The target is a bacterial HicA family toxin, from a type II toxin-antitoxin system: MGKVERHELWMRLANRPNSVRLEELDQLLRLFGWELHNVRGSHHHYRRGAARLSIPLHRPTLKAVYVRRALAVMQEQIDDA

The starting binder is a nanobody: QVQLVESGGGSVQAGGSLRLSCVASGDTRRINMQGWFRQAPGKEREGVAALYWRRKSPYYADSVKGRFTVSLDNAKNTVYLQMNSLKPEDTALYYCAAFVLVHDTGDPGELQNYWGQGTQVTVSA

The site is mostly helical. Target W10, M11, A14, L71, A72 and I78 offer hydrophobic surface, alongside basic R68 and R69, polar H7, N15 and Q75, and acidic E8, E76, D79 and D80. Numbering runs sequentially along each chain, without an antibody scheme.

All structures, and all gains or losses in binding, are computed rather than measured. Each round makes substitutions in the parent, the best binder so far.

## Round 1

Problem: Binder R55 touches target D79, F99 touches target W10 and A14, and L101 touches target A72 and E76. What does R55S/F99Q/L101R do?

Solution: By the model, binding becomes far less likely. No reliable complex emerges, and the three substitutions cannot be judged separately.

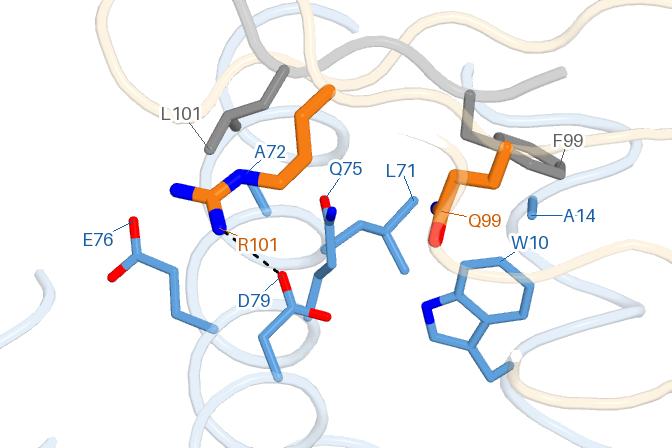
F99Q and L101R near target W10, A14, A72 and E76, with old side chains gray, new ones orange and target residues blue. Only one of the repeated predictions is pictured each time, with dashes for its possible hydrogen bonds; the description keeps to bonds found in a majority of the models.

## Round 2

Problem: Binder E110 rests against target R68. How does E110D fare?

Solution: The variant is less likely to bind, and the model cannot place it confidently. Aspartate keeps the charge, so its shorter reach may be the trouble.

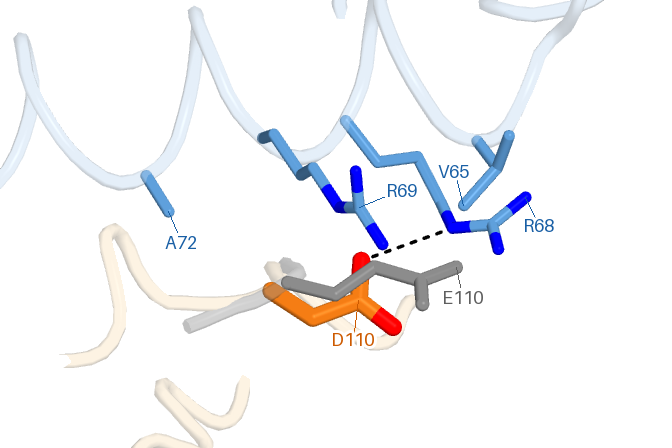
E110D beside target R68 and R69.

## Round 3

Problem: Binder Q112 only grazes target R68. What follows from Q112Y?

Solution: The model finds binding more likely, making this the parent. Y112 lies against R68, and an aromatic face suits arginine. That apparently outweighs losing two hydrogen bonds to R68 and binder L101's contact with target E76.

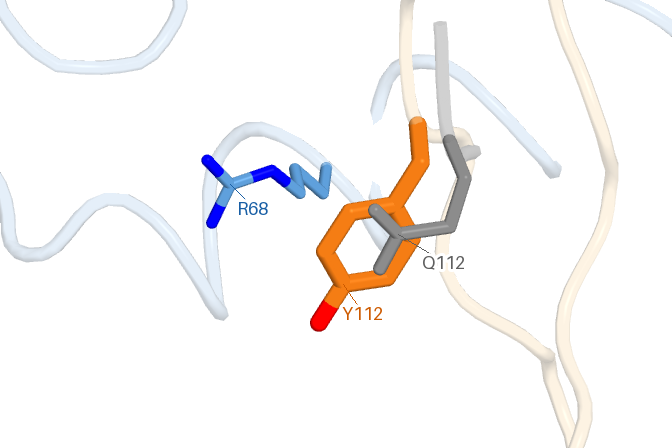
Q112Y beside target R68.

## Round 4

Problem: Binder Y59, in CDR2, covers target H7, E8 and M11. What about Y59T?

Solution: Predicted binding is far less likely, with no dependable pose. Threonine is probably too short to reach this helix.

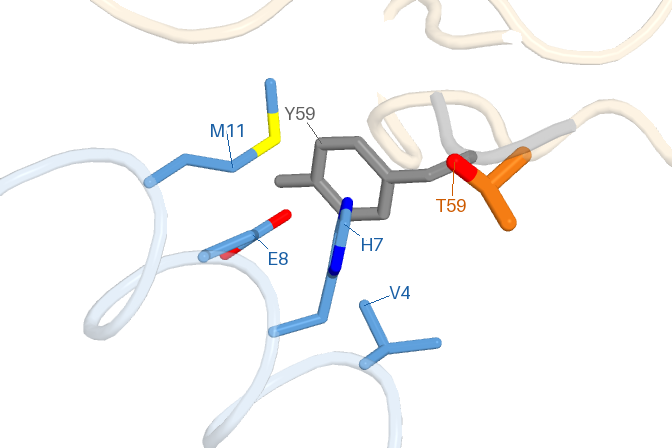
Y59T near target H7, E8 and M11.

## Round 5

Problem: Binder Y52 touches target H7 and I78 and hydrogen-bonds to H7, while G109 skims target R68, R69 and A72. How does Y52F/G109P compare?

Solution: It is more likely to bind, by the model, and both substitutions stay. F52 gives up the hydrogen bond but adds target W10, while binder M33 loses W10. P109 remains peripheral, though its neighbours now meet target R69. Better hydrophobic packing or a stiffer CDR3 could be responsible.

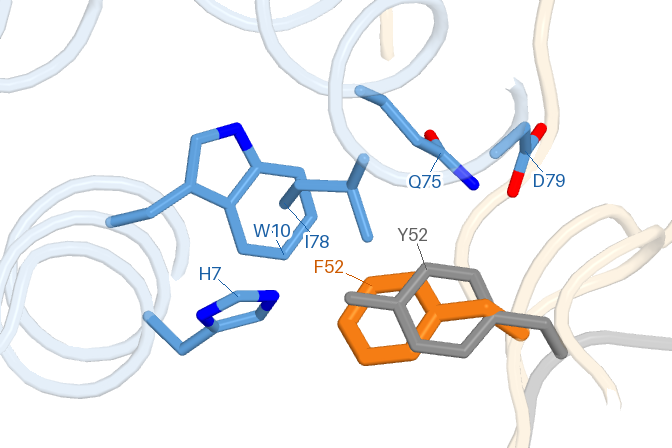
Y52F among target H7, W10 and I78.

## Round 6

Problem: Binder R54 touches target D79. L111 nestles against target W10, L71 and A72, its backbone hydrogen-bonded to that of target R68. What does R54I/L111F bring?

Solution: The model rates binding far less likely and settles on no pose. Phenylalanine may crowd leucine's niche, or isoleucine may suit the acidic edge poorly.

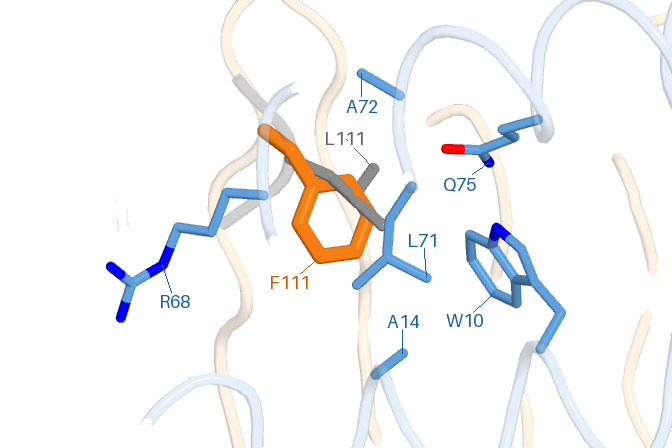
L111F among target W10, L71 and A72.

## Round 7

Problem: Binder M33, in CDR1, makes only faint contact with target M11 and Q75. What does M33V change?

Solution: Binding is more likely in the model, and V33 joins the parent. It sits against target W10 and Q75, suggesting that a compact, branched side chain fits better than flexible methionine.

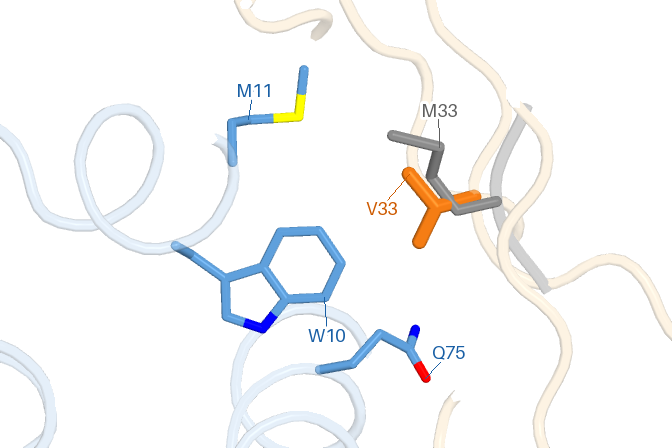
M33V near target W10, M11 and Q75.

## Round 8

Problem: Binder L101 now leans on target A72. What happens with L101R alone?

Solution: This design is far less likely to bind, by the model, and has no trustworthy pose. Perhaps this parent cannot accommodate the longer, charged side chain.

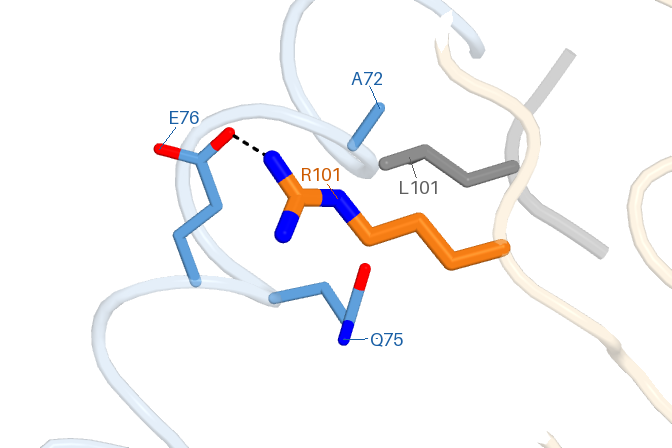
L101R near target A72, Q75 and E76.

## Round 9

Problem: Binder P108 touches target R69, and L111 sits by target W10, L71 and A72. How does P108E/L111Y do?

Solution: Modelled binding becomes far less likely, without a convincing complex. Tyrosine may be too bulky, or losing proline may loosen the loop.

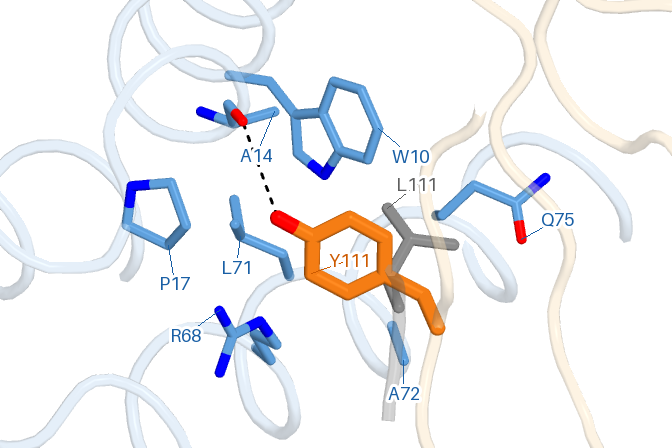
L111Y among target W10, L71 and A72.

## Round 10

Problem: Binder N32 and V33 touch target Q75, and V33 and L111 both touch target W10. What comes of N32G/V33N/L111S?

Solution: The model considers it far less likely to bind. G32 barely reaches Q75, and neither N33 nor S111 holds W10. New hydrogen bonds to Q75 seem a poor exchange for that hydrophobic packing.

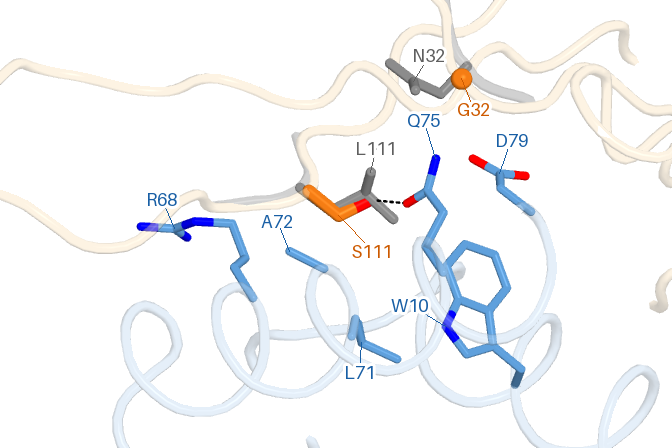
L111S and N32G near target W10, L71 and Q75.

## Round 11

Problem: Binder F52 contacts target H7, W10 and I78, and Y59 contacts target H7, E8 and M11. What is the effect of F52N/Y59D?

Solution: Binding is predicted to be far less likely. N52 only hydrogen-bonds to target D79, and D59 keeps only H7. Removing both rings probably costs too much packing, and target E8 may repel the aspartate.

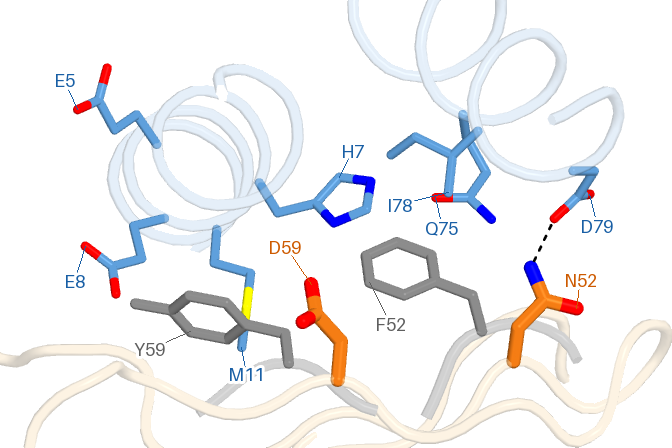
F52N and Y59D near target H7, E8, M11 and I78.

## Round 12

Problem: Binder Y59 still spans target H7, E8 and M11. How does Y59K compare?

Solution: By the model, binding is about as likely as before, and Y59 stays. K59 retains only H7, while binder Y60 and D62 gain backbone hydrogen bonds with target H7 and E8. These, with lysine's length and positive charge near E8, may compensate.

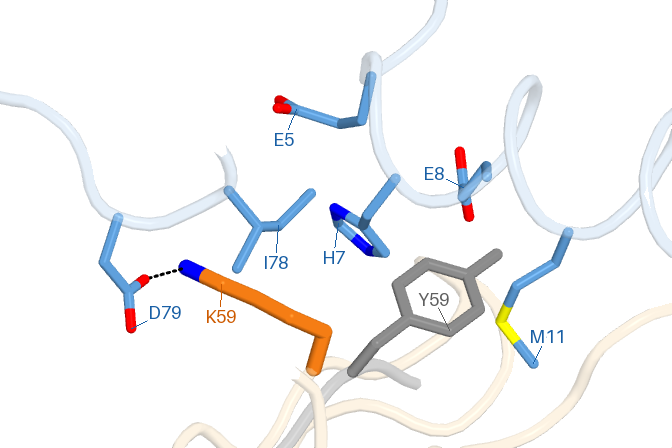
Y59K near target H7, E8 and M11.

## Round 13

Problem: Binder D107 brushes target R69. What does D107Y do?

Solution: The model sees essentially no change, so the parent stands. Y107 also just brushes R69, suggesting that this position contributes little.

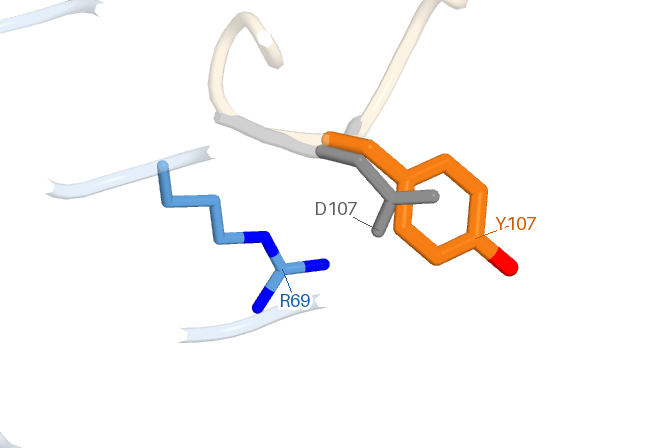
D107Y beside target R69.

## Round 14

Problem: Binder N32 touches target Q75, and R54 forms a salt bridge with target D79. What about N32S/R54K?

Solution: Predicted binding holds level, and neither substitution is kept. S32 hardly meets Q75, while K54 touches D79 and pairs with target D80. This acidic edge seems to accept either positive side chain.

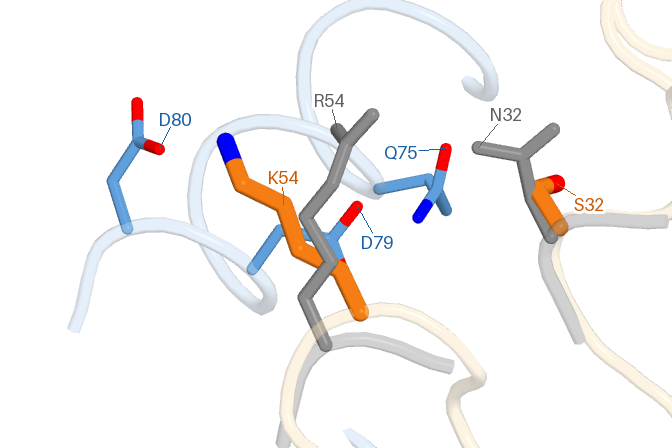
R54K and N32S near target Q75, D79 and D80.

## Round 15

Problem: Binder P108 touches target R69, P109 skims the same helix, and L111 meets target W10, L71 and A72. How does P108E/P109Q/L111W fare?

Solution: It is far less likely to bind in the model, which finds no reliable arrangement. Crowding at 111 is again plausible, but two prolines are also gone.

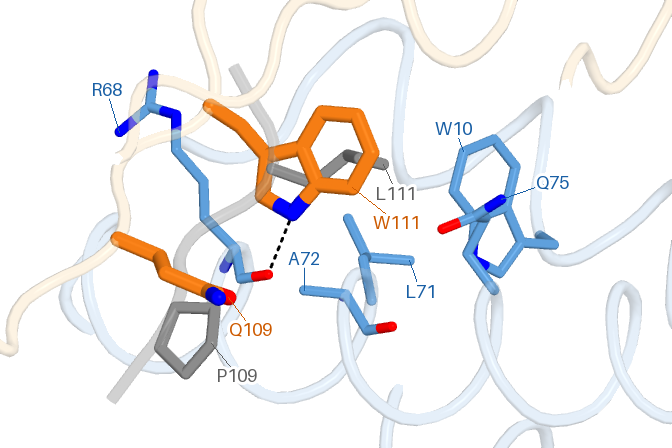
L111W and P109Q near target W10, R68, L71 and A72.

## Round 16

Problem: Binder F52 lies against target H7, W10 and I78, and R54 pairs with target D79. What follows from F52Q/R54K?

Solution: The model makes binding less likely. Q52 keeps only I78, and K54 barely reaches D79. Since R54K was tolerated alongside N32S, the lost ring is the likelier cause.

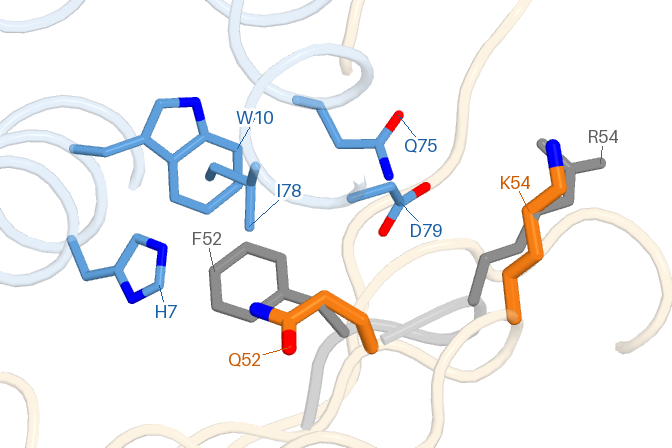
F52Q and R54K near target H7, W10, I78 and D79.

## Round 17

Problem: Binder Q34 has no consistent target contact, W53 grazes target D79, and L101 touches target A72. What does Q34Y/W53V/L101R do?

Solution: By the model, binding is more likely, and all three are kept. R101 lies along target A72, Q75 and E76, hydrogen-bonds to Q75 and forms a salt bridge with D79. Neither Y34 nor V53 steadily touches the target. Yet L101R alone fared badly in this same parent, so one or both presumably help indirectly, perhaps by making room or reshaping the loops.

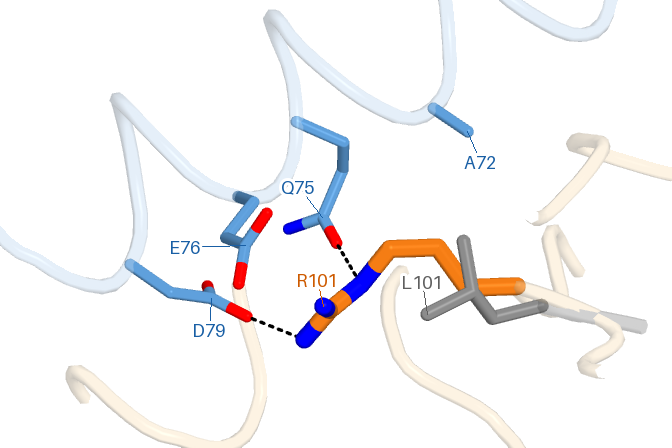
L101R along target A72, Q75, E76 and D79.

## The resulting design

The best design carries M33V/Q34Y/Y52F/W53V/L101R/G109P/Q112Y: QVQLVESGGGSVQAGGSLRLSCVASGDTRRINVYGWFRQAPGKEREGVAALFVRRKSPYYADSVKGRFTVSLDNAKNTVYLQMNSLKPEDTALYYCAAFVRVHDTGDPPELYNYWGQGTQVTVSA

By the model, it is far more likely to bind than the starting nanobody, and its interface is confidently predicted.

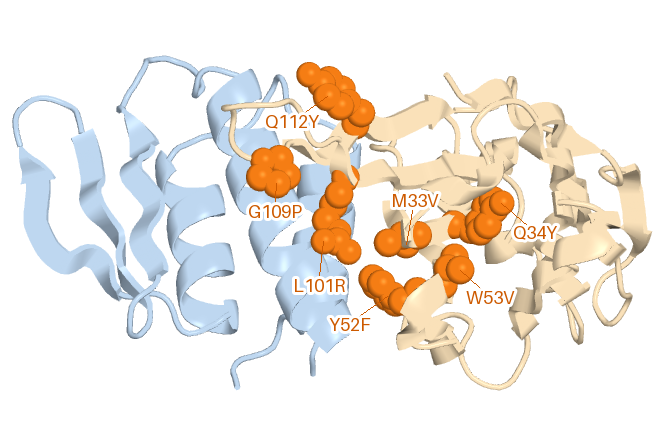
The final complex, with the target pale blue, the binder pale orange and side chains that differ from the start as orange spheres.

## What this target wants

The predictions favor hydrophobic cover for target W10 and its surroundings, supplied by binder F52, F99 and L111, with compact valine at 33 and Y59 over target M11. Binder framework residues F37, R45 and W115 hold target N15 in the final model.

At the edges, they favor complementary chemistry: binder E110 and aromatic Y112 against target R68, and a positive residue at binder 54 facing target D79 and D80. Arginine at binder 101 is favored only in the company of Q34Y/W53V.

They argue against shortening binder E110, placing a short side chain at 59, or making 52 polar. Every design replacing L111, whether with a ring or with serine, is far less likely to bind by the model, although each carries other substitutions too.